# Mutating a minibinder against a Niallia DNA-binding protein

The binder covered a surface formed by the target's N-terminal segment, the helix following it and a neighboring patch of strand, loop and helix, where hydrophobic side chains lay among charged ones. The target was a DNA-binding protein from Niallia, possibly a single domain of it, and the binder was a 91-residue minibinder.

Target sequence: MISISNEKELRSYIQDQLLFTSEAAELLECSRQAISLAVKNGTLEPVKDTGKERLFLRSDINAYKERRSRK

Starting binder sequence: MNNFFENEENLEEQEEMLAIFKKELAQAEKEMKKIAEEGKKSGKEEEAKRKAQRLFLYLAATALEAFESKGLKESEVFEELMELYNKFIPQ

Here is the predicted structure of the unmutated complex.
């Protein structure tokens, strides 16, 4: 990983690594309800859940997508 | 352009929120030092980097949401986050 030297680079890093529920649903090509069910079942864990918004790590979403598509 | 600084209540709220953030930042830095030390001792430095990244992103998301929801100035939060990131993440 490289050093971050300004606000724009840090903001880009954070935005790239963190996904809102809608962005996670888009990446997984599923509904927001499917995301909520996966969280409830413990198969997907948000990095932060404020009750109003859930945030997911991009790496966790990609791993979940990989697991789901192995057949 | 930014007229929000004309309100003395906004300035007081800004200072209170920044103090809370700096306290949380100090706690996170302590934990990240511990993670880095444990990773070095165990030879699991790559795992330690992932743990540090997760902790950093949690702090960043929490702080930025809090400041944004109150319409507070974020520039100092970004400065402190950049220092923390550069200290522990790009190893």
């Amino acid at each position: 990983m490289i050093s971050i030297s300004n606000e724009k680079e840090l903001r880009s890093y954070i935005q790239d690594q963190l996904l809102f529920t809608s962005e996670a649903a888009e990446l997984l090509e599923c509904s927001r309800q499917a995301i909520s069910l996966a969280v409830k079942n413990g198969t997907l864990e948000p990095v932060k859940d404020t009750g109003k918004e859930r945030l997911f790590l991009r790496s966790d979403i990609n791993a979940y997508k990989e697991r789901r598509s192995r057949k | 352009m930014n007229n929000f600084f004309e309100n003395e209540e906004n300035l007081e709220e800004q200072e209170e929120m920044l103090a809370i953030f700096k306290k949380e930042l100090a706690q996170a830095e302590k934990e990240m030092k511990k993670i880095a030390e444990e990773g070095k001792k165990s030879g699991k430095e790559e795992e330690a980097k992932r743990k540090a990244q997760r902790l950093f992103l949690y702090l960043a998301a929490t702080a930025l949401e809090a400041f944004e929801s109150k319409g507070l100035k974020e520039s100092e939060v970004f400065e402190e986050l950049m220092e923390l990131y550069n200290k522990f993440i790009p190893q």

All structures were predicted, and every binding outcome was computed from them rather than measured. Each variant was compared with the working design, the best one up to that point.

## Asparagine in place of Tyr85

This variant was predicted to be less able to bind the target, and it yielded no reliable pose. From binder helix 3, Tyr85 had hydrogen-bonded to the backbone of target Ile2 and rested against Ser3, Ile4 and Tyr13. Asparagine was probably too small to fill that space.

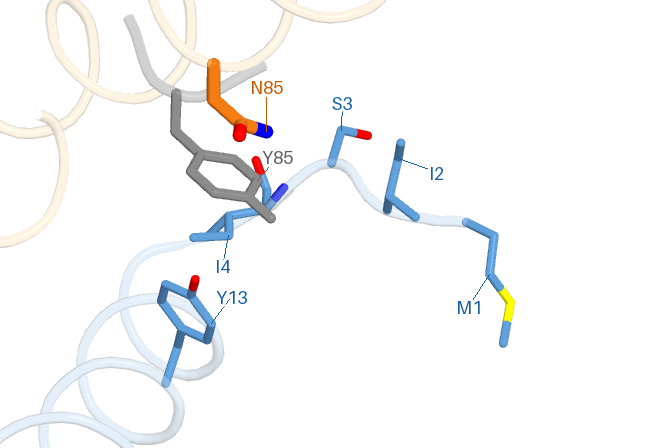
Asparagine in place of binder Tyr85 near target Ile2, Ile4 and Tyr13, with the old side chain gray, the new one orange and target residues blue. Throughout, dashed lines are the polar contacts of just the one model drawn; the description keeps to bonds found in a majority of the models.

## Serine in place of Gln53, alanine in place of Leu57

Under these helix 2 mutations, predicted affinity moved downward, and the model could not place the binder with confidence. Binder Gln53 had hydrogen-bonded to target Tyr13, while binder Leu57 had nestled among target Tyr13, Ile14, Gln17 and Leu18. Shortening both plausibly hollowed out the interface, though their effects could not be separated.

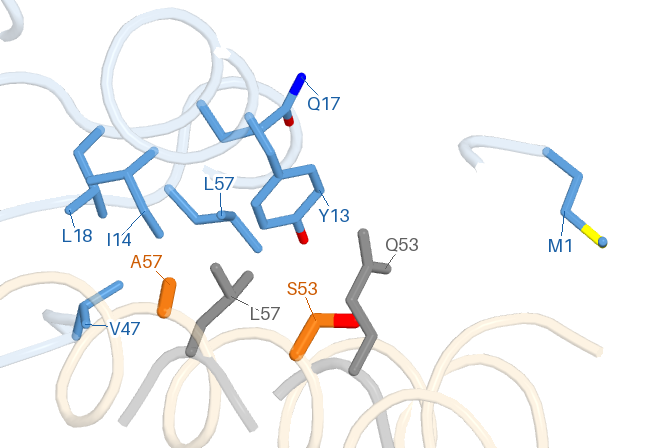
Serine and alanine in place of binder Gln53 and Leu57, near target Tyr13, Ile14, Gln17 and Leu18.

## Asparagine in place of Tyr58

This variant was expected to bind more strongly and became the working design. In helix 2, Tyr58 had leaned on target Lys48. Asparagine instead hydrogen-bonded to the backbone of target Val47, and binder Glu65 gained a salt bridge with Lys48. A small amide apparently suited the exposed strand backbone better than a bulky ring.

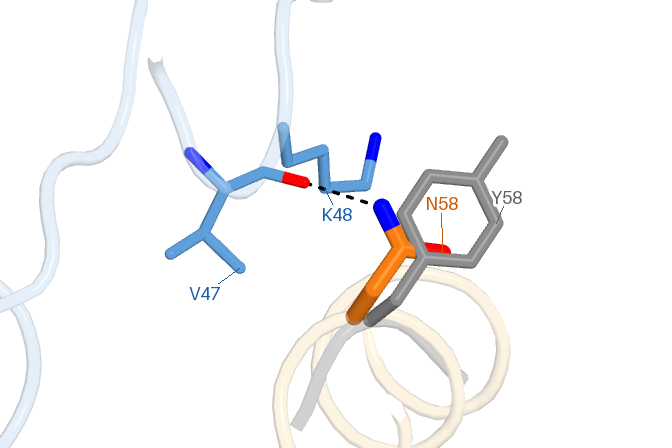
Asparagine in place of binder Tyr58, beside target Val47 and Lys48.

## Histidine in place of Tyr85, valine in place of Pro90

Swapped into the working design, this pair impaired modelled binding. Histidine kept the contacts with target Ile4 and Tyr13 and added a hydrogen bond to Tyr13. In the binder's terminal loop, valine touched target Met1, whereas proline had also reached Ile2. Binder Glu65 lost its salt bridge as well, and neither mutation could be singled out.

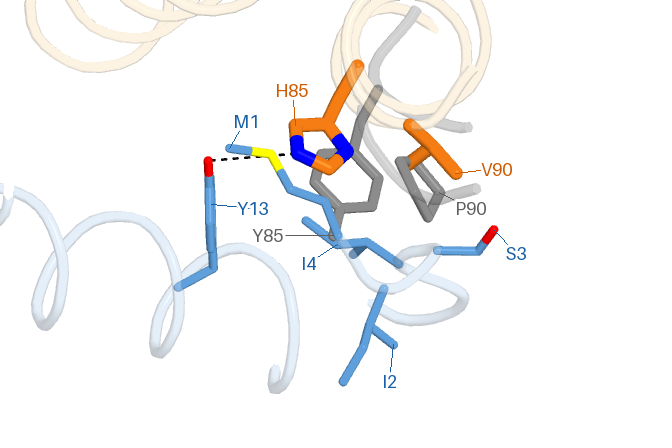
Histidine and valine in place of binder Tyr85 and Pro90, near target Met1, Ile2, Ile4 and Tyr13.

## Isoleucine in place of Asn86

This helix 3 mutation hurt predicted binding. Asn86 had touched target Ser3 and hydrogen-bonded to the backbone of Ile4, a bond that isoleucine's side chain could not make. Isoleucine found no lasting contact, the binder shifted, and its Gln53 lost hydrogen bonds to target Tyr13 and Gln17. The amide probably helped hold the binder in register.

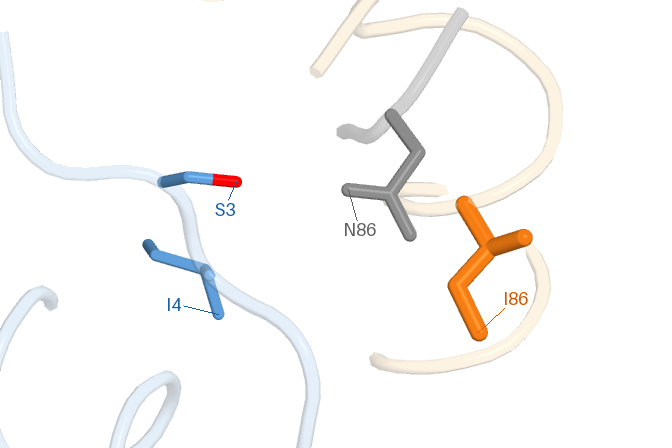
Isoleucine in place of binder Asn86, beside target Ser3 and Ile4.

## Arginine in place of Phe78

This variant was computed to be a weaker binder than the working design. Like phenylalanine, arginine reached from helix 3 to target Glu7, Leu10 and Arg11, but it brought a positive charge close to Arg11. Repulsion was a likely cause, and the binder's Glu65 salt bridge also disappeared.

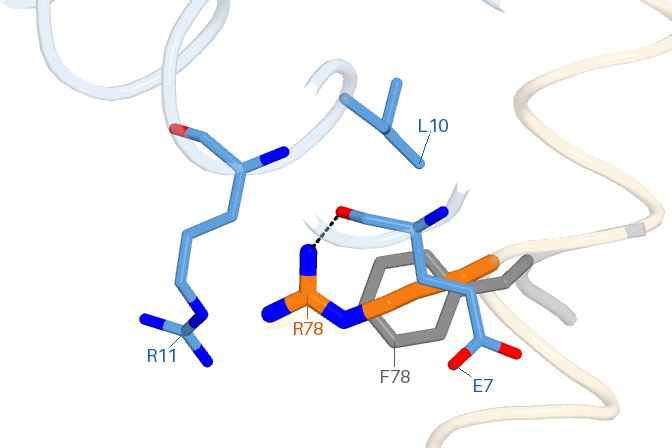
Arginine in place of binder Phe78, near target Glu7, Leu10 and Arg11.

## Alanine in place of Glu74, histidine in place of Tyr85

These helix 3 mutations were predicted to leave the binder better able to bind, and both were kept. Glu74 had formed a salt bridge with target Arg11 but also sat near the like-charged Glu7; alanine did neither. Histidine preserved the packing on target Ile4 and Tyr13, and binder Arg50 gained a salt bridge with target Asp60. Relief of repulsion may have contributed, but neither mutation was tested alone.

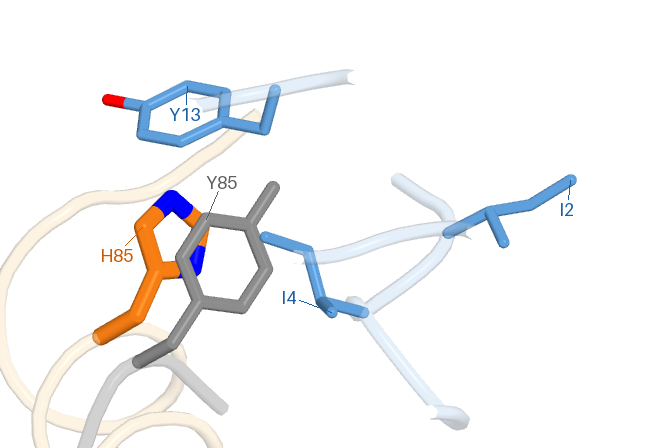
Histidine in place of binder Tyr85, near target Ile2, Ile4 and Tyr13.

## Phenylalanine in place of Glu65, proline in place of Phe78

Under this pair, predicted affinity fell sharply. Phenylalanine gave up the helix 2 salt bridge to target Lys48 and made no stable contact in return. Proline touched target Glu7 but no longer Leu10 or Arg11. Lacking a backbone amide hydrogen, it may also have distorted helix 3.

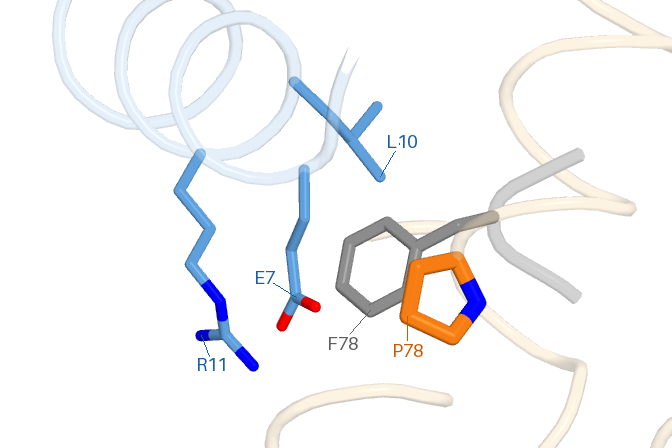
Proline in place of binder Phe78, near target Glu7, Leu10 and Arg11.

## Threonine in place of Arg50, methionine in place of His85

This variant was expected to bind more weakly. From helix 2, Arg50 had lain across target Leu57, Ser59 and Asp60, forming a salt bridge with the aspartate; threonine only grazed Leu57. Methionine retained the contacts with target Ile4 and Tyr13, so the missing arginine was the likelier, though unproven, cause.

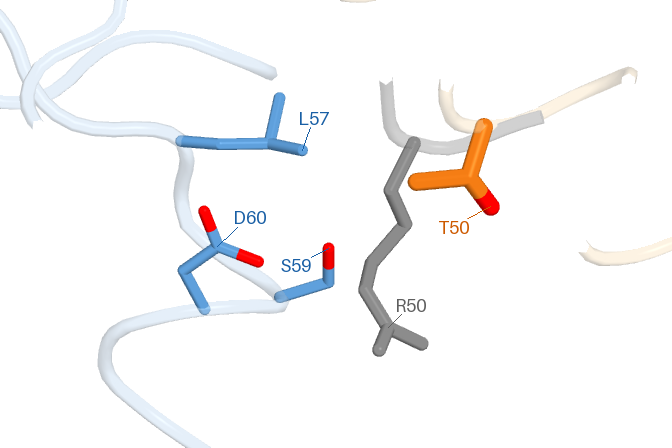
Threonine in place of binder Arg50, near target Leu57, Ser59 and Asp60.

## Valine in place of Pro90

Introduced alone, valine impaired predicted binding. Proline had no persistent target contact in this working design, and valine merely brushed target Met1, Ile2 and Ser3. Farther away, binder Arg50 and Arg54 lost packing on target Leu57. The local contacts did not explain the decline.

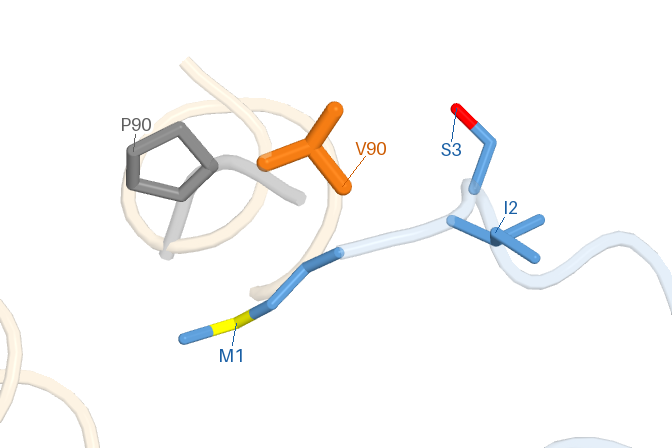
Valine in place of binder Pro90, near target Met1, Ile2 and Ser3.

## Valine in place of Met82

This helix 3 mutation hurt modelled binding severely. Methionine had spanned target Ile4, Ser5, Asn6 and Leu10. Valine lost Asn6, and binder Arg50 lost its salt bridge to target Asp60. A short, branched side chain probably fitted this site less well than a long, flexible one.

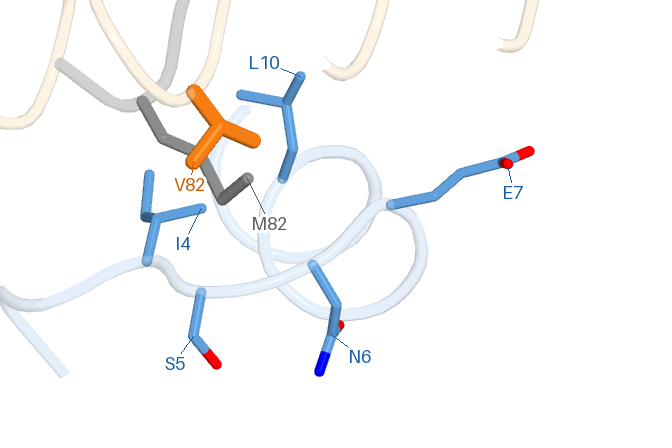
Valine in place of binder Met82, near target Ile4, Ser5, Asn6 and Leu10.

## Glutamate in place of Met82

This variant was predicted to be a weaker binder. Glutamate touched target Ile4 and Asn6 and hydrogen-bonded to the Asn6 backbone, but gave up methionine's contacts with Ser5 and Leu10. Taken with the valine result, this suggested that the site needed both reach and hydrophobicity.

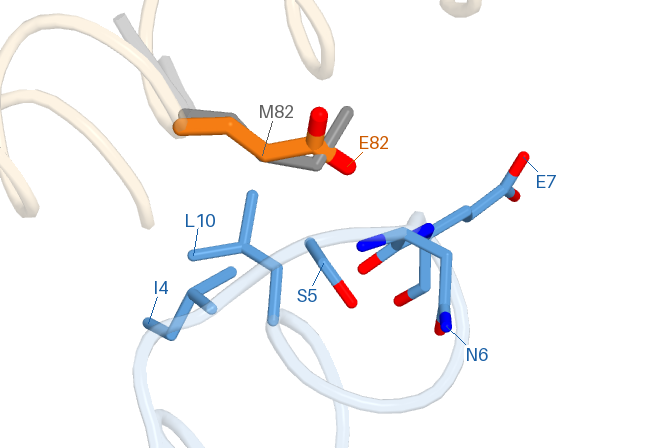
Glutamate in place of binder Met82, near target Ile4, Ser5, Asn6 and Leu10.

## Asparagine in place of Arg54

This helix 2 variant was predicted to be far less able to bind, and no dependable pose emerged. Arg54 had lain against target Val47 and Leu57 while forming salt bridges with Glu45 and Asp60. Asparagine presumably lacked the length and charge to do both jobs.

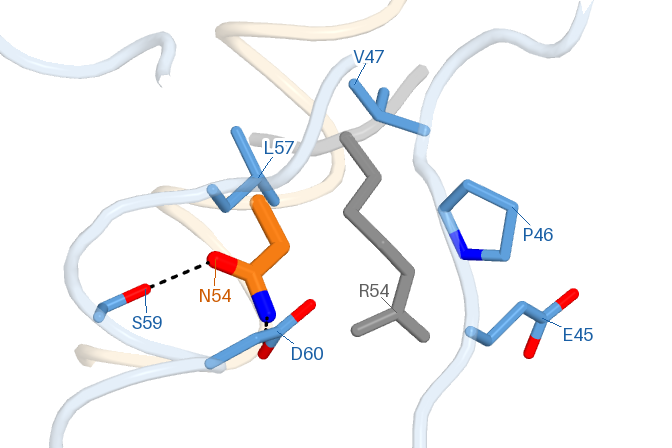
Asparagine in place of binder Arg54, near target Glu45, Val47, Leu57 and Asp60.

## Alanine in place of Phe78, phenylalanine in place of Ile89

Under these helix 3 mutations, predicted affinity moved upward, and both were carried forward. Alanine kept target Glu7 but released Leu10 and Arg11, while binder Leu64 came to rest on Arg11. Ile89 had grazed target Tyr13, and its replacement made no consistent contact. The contacts did not clearly explain the gain, but the ring at position 78 was dispensable in this combination.

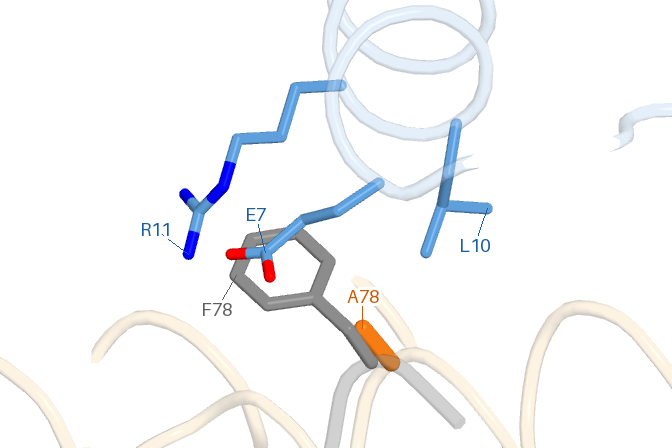
Alanine in place of binder Phe78, near target Glu7, Leu10 and Arg11.

## Valine in place of Pro90

In the updated working design, this mutation was expected to strengthen binding, and it was kept. Proline had skimmed target Met1, whereas valine settled against Ser3. Binder Lys49 and Gln53 gained contacts with target Met1, and binder His85 hydrogen-bonded to the backbone of target Ile2. The reversal suggested that valine's effect depended on the newly introduced Ala78, Phe89 or both.

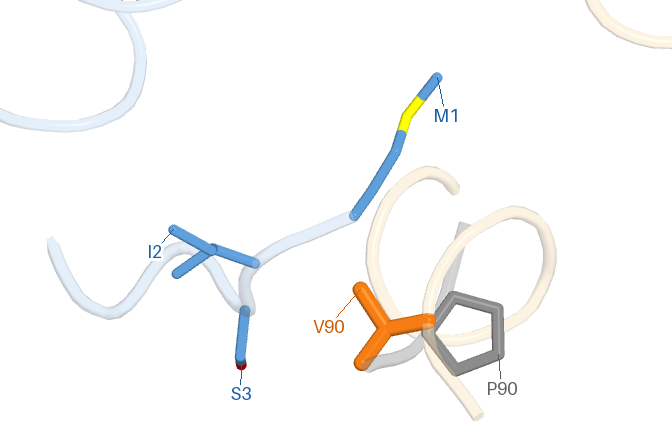
Valine in place of binder Pro90, near target Met1, Ile2 and Ser3.

## Glutamine in place of Arg54, isoleucine in place of Leu81

Swapped into the working design, this pair greatly impaired predicted binding. Glutamine still touched target Val47 and Leu57, but traded the salt bridges for hydrogen bonds to Asp60 and the Glu45 backbone. Binder Asn58 lost its bond to target Val47. In helix 3, isoleucine kept leucine's contact with target Leu10, so the lost charge was the stronger suspect, consistent with the result for asparagine at position 54.

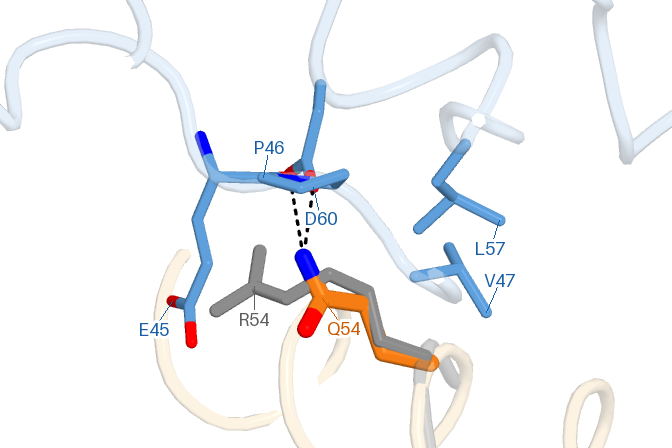
Glutamine in place of binder Arg54, near target Glu45, Val47, Leu57 and Asp60.

## What this target wanted from a binder

The best design carried the mutations to Asn58, Ala74, Ala78, His85, Phe89 and Val90. It was predicted to bind far better than the starting design, with a confidently modelled interface.

Final binder sequence: MNNFFENEENLEEQEEMLAIFKKELAQAEKEMKKIAEEGKKSGKEEEAKRKAQRLFLNLAATALEAFESKGLKASEVAEELMELHNKFFVQ

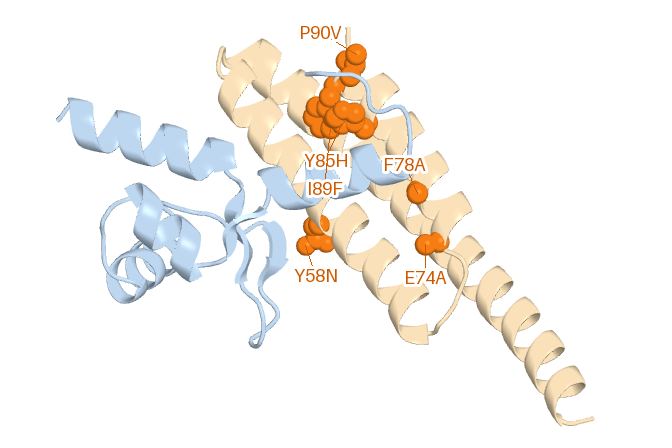
The final complex, with the target pale blue, the binder pale orange and side chains that differ from the start as orange spheres.

On binder helix 2, the predictions favored long, positive side chains: Arg54 between target Glu45 and Asp60, and probably Arg50 beside Asp60. They also favored a small amide at position 58 for the target Val47 backbone. Binder Gln53 at target Tyr13, binder Leu57 in the hydrophobic patch around target Ile14 and binder Glu65 opposite target Lys48 appeared worth keeping, though each was only changed within a pair.

On helix 3, the predictions favored a long hydrophobic residue at position 82 against target Ile4 and Leu10, a ring at 85 against Ile4 and Tyr13, and a hydrogen-bonding amide at 86 for the Ile4 backbone. Alanine was accommodated at 74 and 78, while valine at 90 was favored only once Ala78 and Phe89 were present.

The predictions argued against shortening or neutralizing Arg54, placing a short or charged residue at 82, shrinking 85 to asparagine, removing the amide at 86, or putting positive charge near target Arg11. Proline within helix 3 also looked risky.